Q: The target is a DUF2007 domain-containing protein from Prolixibacteraceae.

Target sequence: MEKDLVIVYSSDQDYQVQIAKELLDENEIESFTLNQHDSVIPTIGVIELYVNKKDQENAEKILKKLKN

Starting nanobody, numbered sequentially along the chain: QVQLVESGGGLVQAGGSLRLSCAVSGRTDSPALYGWFRQAPGKEREFVAGILWSNDRTYVADSAKGRFTISRDNAKNSVYLQMDSLKPEDTALYYCAAWEMRRYGSLYSTDTYSYWGQGTQVTVSS

Structure prediction before any mutation:
């Protein structure tokens, strides 16, 4: 089975993605952060939080606990 | 160990096309993003394009948008950079790089990428 990554959270503010990642870590869901915000190449991009597709539903349920 | 070998560089006239290849060996099951960087004479190494292996999501720098396309072929364990409408300012040494995403990192930062190829030279004449 191929491992598909899916985005479950994104923000242009690093601290929000860090909180989301910490919440997933506390629930033993592996997640991967991709930061598109770089001081060398200015971008409107965001910081994306990925999980394995198998964890998508659980991750989304957990992340609803965030006020946003 | 991830190992990366680039090929496909060469001399081409402005407006022409080249396809760079990056042969990838030693891949693990860990999620990884493969990128192309380039370094022109007297400049810092800069991000050109990247592809997330697991889902084919791509990222392309503004300077290459609309002209360069990144892709990969699972059967050949290879990443490609199709470069069209080449300009003299595209002249550079092009590197393939790999980021194992369990490490935190920024897409555009060379420090994010742990594995690098030797580079392949692209020279665009006017």
């Amino acid at each position: 089975m191929e491992k598909d990554l899916v985005i479950v959270y994104s923000s242009d503010q690093d601290y929000q993605v860090q909180i989301a990642k910490e919440l997933l870590d506390e629930n033993e869901i592996e997640s991967f952060t991709l930061n598109q915000h770089d001081s060398v190449i200015p971008t409107i991009g965001v910081i994306e939080l990925y999980v394995n597709k198998k964890d998508q539903e659980n991750a989304e349920k957990i992340l609803k606990k965030l006020k946003n | 160990q991830v190992q990366l070998v680039e090929s496909g560089g060469g001399l081409v006239q402005a407006g022409g096309s080249l396809r760079l290849s990056c042969a990838v060996s030693g891949r693990t099951d860990s999620p990884a993003l493969y990128g192309w960087f380039r370094q022109a004479p007297g400049k810092e190494r800069e991000f050109v394009a990247g592809i997330l292996w697991s889902n084919d999501r791509t990222y392309v720098a503004d300077s290459a948008k609309g002209r360069f396309t990144i892709s990969r072929d699972n059967a050949k364990n290879s990443v490609y950079l199709q470069m069209d409408s080449l300009k003299p300012e595209d002249t550079a040494l092009y590197y393939c790089a790999a980021w194992e995403m369990r490490r935190y990192g920024s897409l555009y930062s060379t420090d994010t990428y742990s594995y690098w190829g030797q580079g392949t030279q692209v020279t665009v004449s006017s």

A: All structures and binding outcomes here are computed predictions, not experimental measurements.

Q: What does the binder substitution G105L do?

A: It ranks far worse. In CDR3, G105 forms a backbone hydrogen bond with the target's strand residue N35. The variant has no reliable placement, suggesting that leucine does not fit these surroundings.

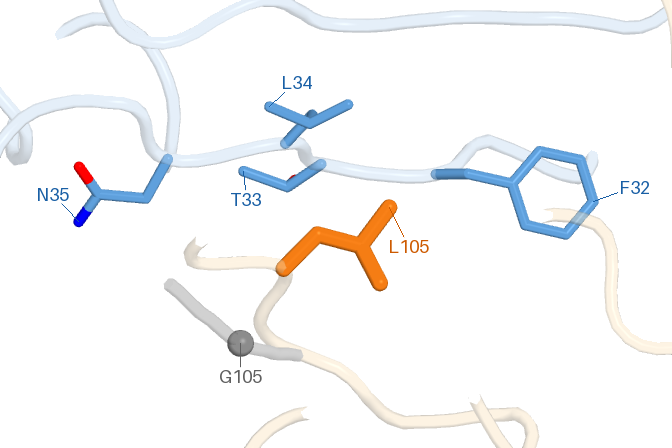
G105L overlaid on the earlier pose near target F32 to N35, with the old side chain gray, the new one orange and target residues blue. Each close-up shows one of several predicted models, with close polar atoms joined by dashes; the text goes by what most predictions agree on, which may be fewer bonds.

Q: And S109T, also in CDR3?

A: Predicted binding weakens. The backbone of S109 hydrogen-bonds to the target's loop residue D38. Threonine's branch might disturb that geometry, but the variant's pose is too uncertain to tell.

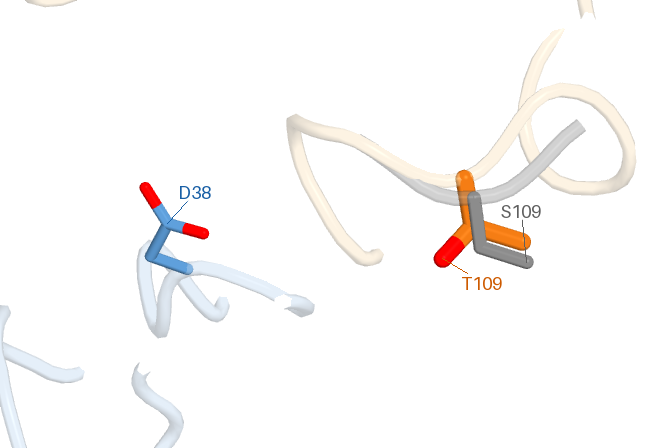
S109T beside target D38.

Q: What about G105S?

A: This ranks worse, with no dependable pose. Even a small side chain may hinder the backbone pairing with target N35 in this setting.

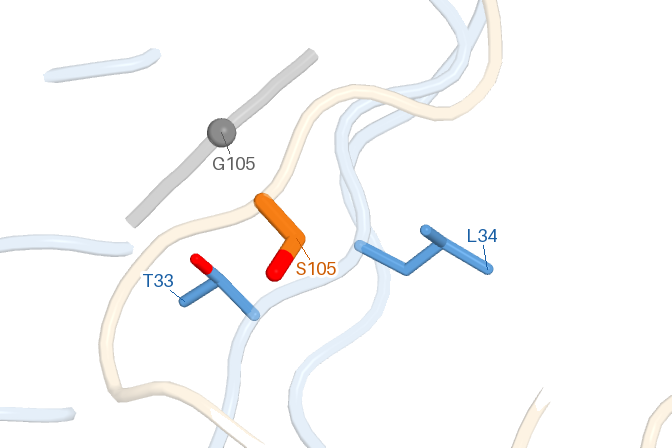
G105S near target T33 and L34.

Q: How do L52I and L107F fare together?

A: They rank far worse. L52 in CDR2 rests against target L5 and Y50, while L107 in CDR3 meets target L34 and pairs backbones with N35. Both replacements are hydrophobic, so shape may be the problem, but the pose is unresolved and neither can be singled out.

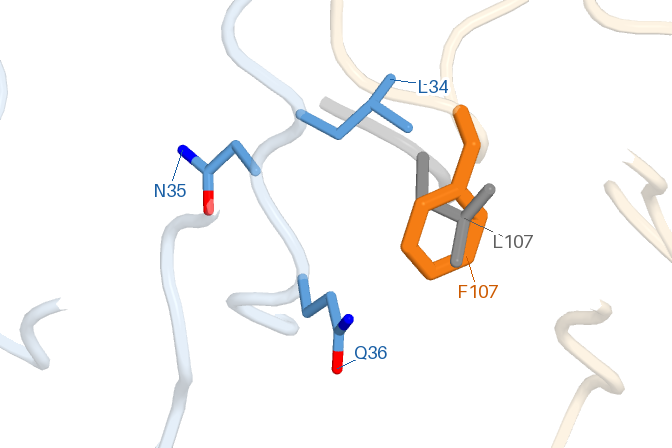
L107F near target L34, N35 and Q36.

Q: What happens with M101Y?

A: It is predicted to weaken binding greatly. The flexible M101 in CDR3 lies against target F32 and L34. A rigid ring may fit that hydrophobic patch poorly, though no trustworthy pose shows how.

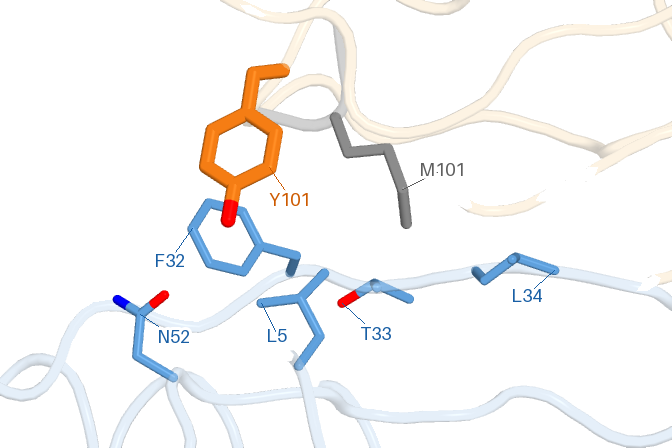
M101Y overlaid on the earlier pose near target L5, F32 and L34.

Q: And D29A, L33H and Y104F?

A: The variant ranks worse and cannot be placed reliably. In CDR1, D29 and L33 only graze target K3 and L34, respectively. Y104 in CDR3 hydrogen-bonds to target D14 and N35, so losing its hydroxyl is one possible cause.

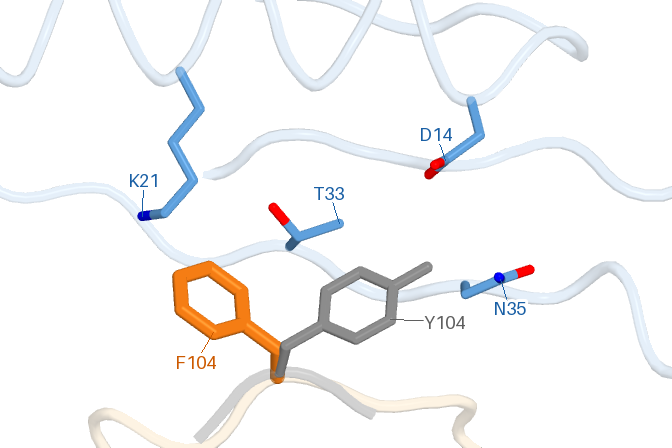
Y104F overlaid on the earlier pose near target D14, T33 and N35.

Q: What of P31N, R102P and S106G?

A: Predicted binding weakens sharply, and the pose becomes uncertain. P31 in CDR1 contacts target L5 and F32. In CDR3, R102 forms a salt bridge with target E30, and S106 hydrogen-bonds to target D38. Any of these could be lost, and proline and glycine may also reshape the loop.

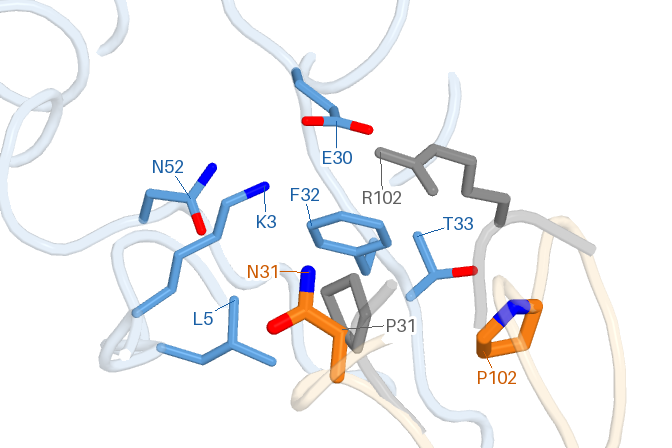
P31N and R102P near target L5, E30 and F32.

Q: How about P31I, S109G and D111L?

A: They rank worse, without a clear pose. D111 in CDR3 has no stable target contact. Replacing the rigid P31 and loosening the backbone at 109 could unsettle their contacts with target L5, F32 and D38.

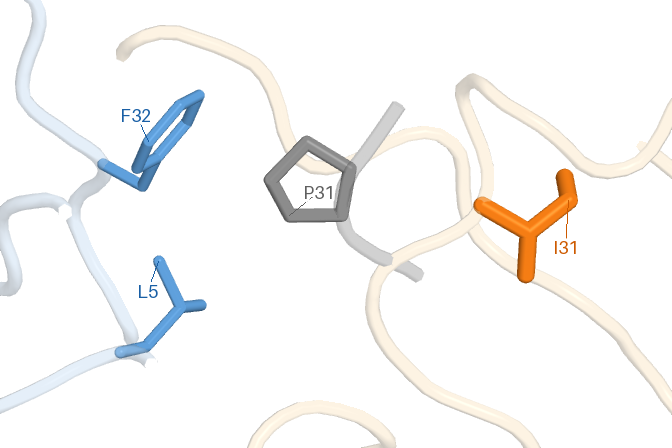
P31I overlaid on the earlier pose near target L5 and F32.

Q: And M101I with L107H?

A: The pair ranks far worse. Both original residues cover target L34. A branched isoleucine or a polar histidine may suit that surface less well, but the model offers no reliable arrangement.

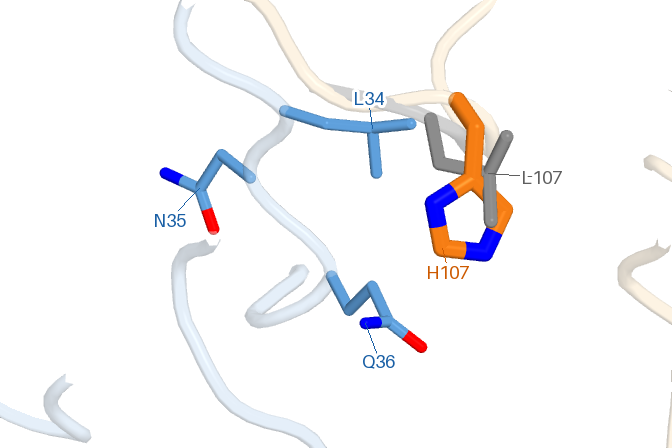
L107H overlaid on the earlier pose near target L34, N35 and Q36.

Q: What do Y59M and S106Y do?

A: They are predicted to strengthen binding, and this variant becomes the baseline. Y59 in CDR2 contacts target L34 and Q36 and hydrogen-bonds to E48 and Y50, whereas M59 only brushes L34 and Q36. Position 106 trades its hydrogen bond to target D38 for tyrosine packing against N35. Binder D29 also gains contact with target M1, and L107 with target Q36. The new packing may outweigh the lost bonds, but neither substitution is isolated.

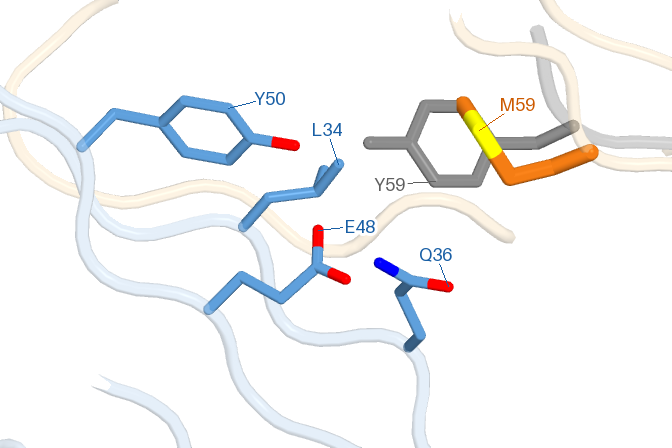
Y59M near target L34, Q36, E48 and Y50.

Q: What about R27K and G105D?

A: They rank far worse, leaving no credible pose. R27 in CDR1 forms a salt bridge with target E2, which lysine could in principle keep. G105 now pairs with the backbones of target T33 and N35, where burying an aspartate could be costly.

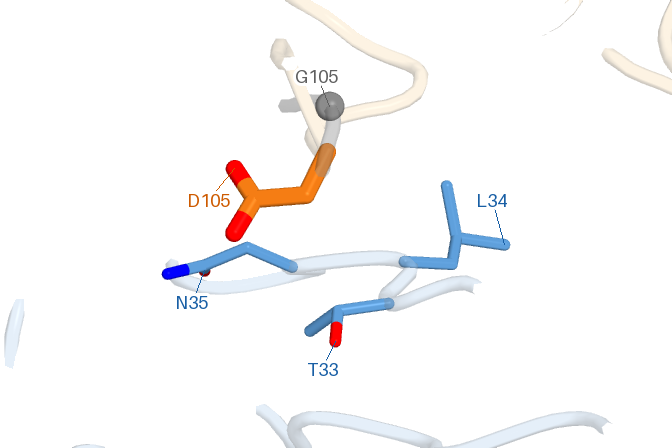
G105D overlaid on the earlier pose near target T33, L34 and N35.

Q: And Y104R with L107I?

A: The ranking is essentially unchanged, so the baseline stays. R104 loses tyrosine's hydrogen bonds to target D14 and N35. I107 keeps leucine's contacts with target L34 and Q36 and its backbone bond to N35. Added packing by binder P31, L52 and M59 may offset the losses.

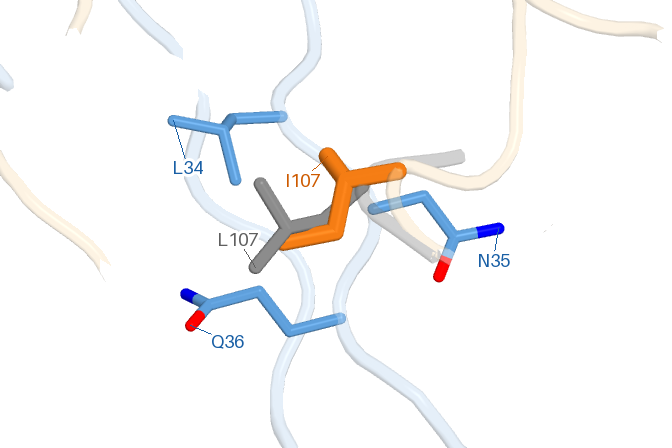
L107I near target L34, N35 and Q36.

Q: What does R102S do alone?

A: It ranks better and becomes the baseline. By now R102 only skims target F32 and T33, and serine skims F32. Binder P31, L52 and M59 gain packing, but they also do so in the previous variant, so contacts do not fully explain the improvement. Shedding a long, little-used side chain may help.

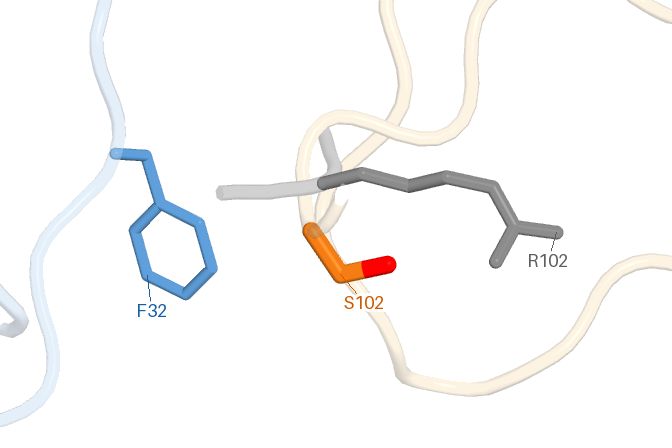
R102S beside target F32.

Q: How does G105L fare with D111A?

A: Predicted binding is much weaker, with no settled pose. In this baseline G105 only grazes target N35, and D111 has no lasting target contact. Leucine may again lack room.

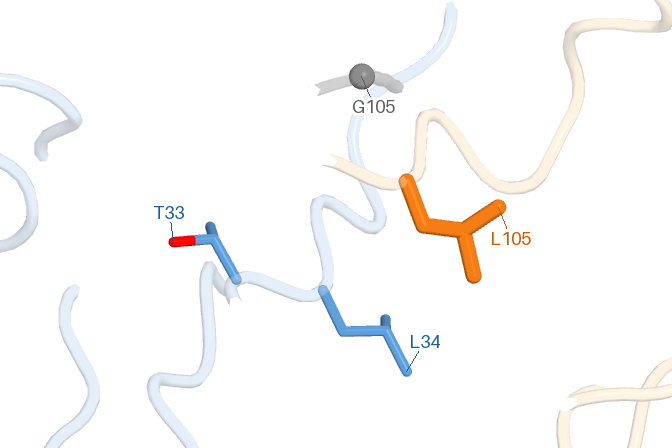
G105L near target T33 and L34.

Q: And W99K, G105L and T112S, all in CDR3?

A: Together they are predicted to strengthen binding, giving a new baseline with a shifted pose. W99 lies against target L34, while K99 makes no stable target contact, nor does either residue at 112. L105 now covers L34 and pairs backbones with target T33 and N35. Binder L33 and L52 also close on L34, and R103 gains a backbone pairing with T33, while P31 leaves target L5 and F32.

Both G105L variants that retain W99 rank far worse, so removing the bulky tryptophan plausibly makes room for leucine. No variant isolates that explanation.

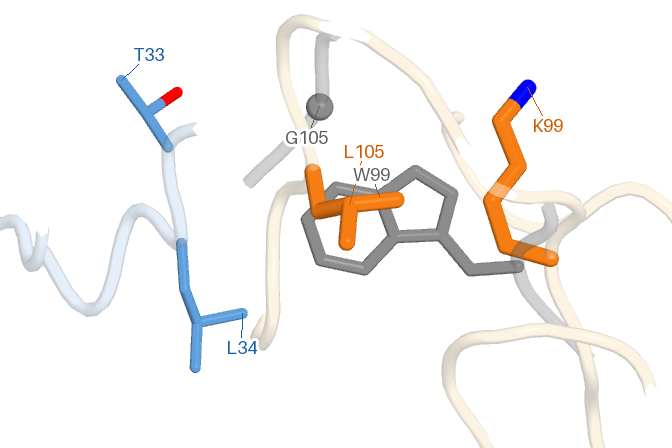
G105L and W99K near target T33 and L34, with the old binder overlaid on the new pose.

Q: What about R103K, Y104D and L107N?

A: This combination ranks far worse and has no dependable pose. R103 forms a salt bridge with the target's helix residue D25. Y104 hydrogen-bonds to target Q18 and rests on K21 and T33, and L107 contacts target Q36. Smaller, polar replacements at 104 and 107 may sacrifice packing, and lysine may not reproduce arginine's geometry.

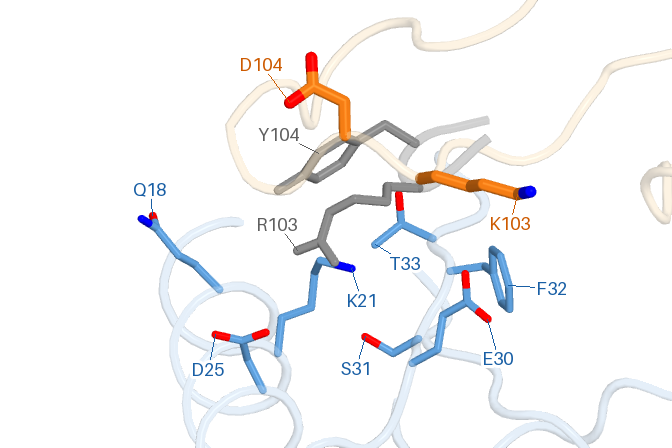
R103K and Y104D near target Q18, K21, D25 and T33.

Q: And L105V?

A: It is predicted to weaken binding. Valine keeps the backbone bonds to target T33 and N35 and still touches L34, but binder L33 and L52 lose contact with L34. Despite new CDR1 contacts, the shorter side chain seems to support this hydrophobic cluster less well.

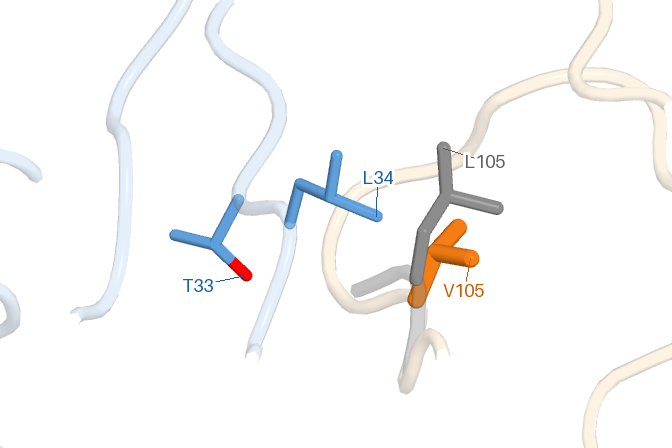
L105V near target T33 and L34.

Q: What does R103Y do?

A: It ranks far worse. Tyrosine keeps the packing against target K21 and the backbone pairing with T33, but loses the salt bridge to D25 and a hydrogen bond to K21. That salt bridge appears to be worth more than relieving the like-charge repulsion between arginine and K21.

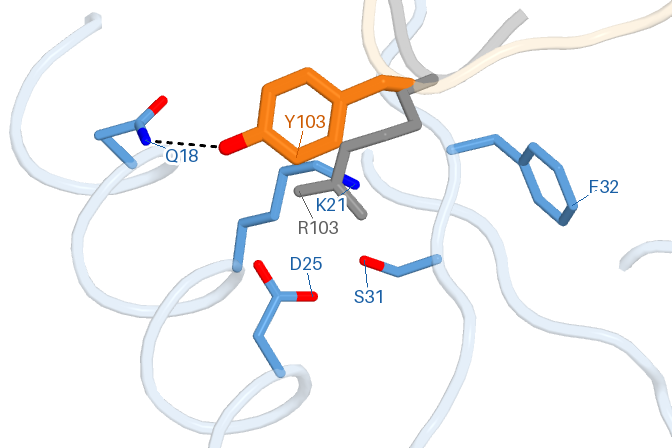
R103Y near target Q18, K21 and D25.

Q: Which design is best overall?

A: The one carrying Y59M, W99K, R102S, G105L, S106Y and T112S. It ranks far better than the start, and its interface is predicted with confidence.

Its sequence: QVQLVESGGGLVQAGGSLRLSCAVSGRTDSPALYGWFRQAPGKEREFVAGILWSNDRTMVADSAKGRFTISRDNAKNSVYLQMDSLKPEDTALYYCAAKEMSRYLYLYSTDSYSYWGQGTQVTVSS

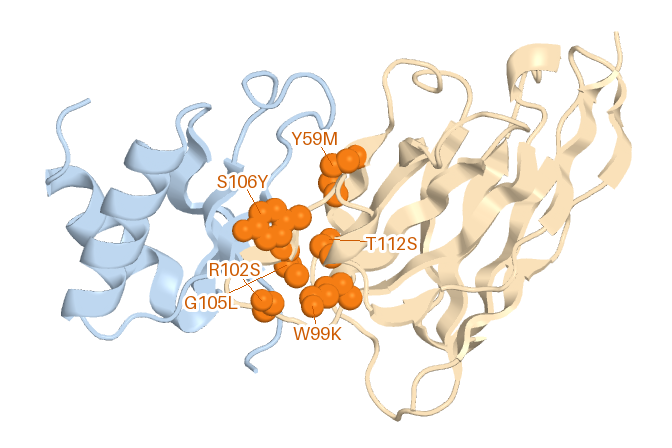
The final complex, with the target pale blue, the binder pale orange and side chains that differ from the start as orange spheres.

Q: What does this target want from a binder?

A: The predictions favor a CDR3 whose backbone pairs with target T33 and N35 through positions 103, 105 and 107. Hydrophobic binder residues L33, L52, M59 and L105 surround target L34, and the flexible M101 covers target L5 and F32. Leucine outranks valine at 105, but is favored only alongside W99K and T112S.

Against the target's helix, the predictions favor arginine at 103 to reach D25. The best design also has tyrosines at 104, 106 and 108, meeting target Q18 and K21, N35, and Q36 to D38, respectively. In CDR2, N55 hydrogen-bonds to the backbone of target L5, and R57 forms a salt bridge with target E48, though no variant tests either. A small serine suits 102.

The predictions disfavor tyrosine at 101 or 103, threonine at 109, and the side chains tried at 105 while W99 remains. Polar or aromatic replacements at 107 also warrant caution, although they appear only in combinations.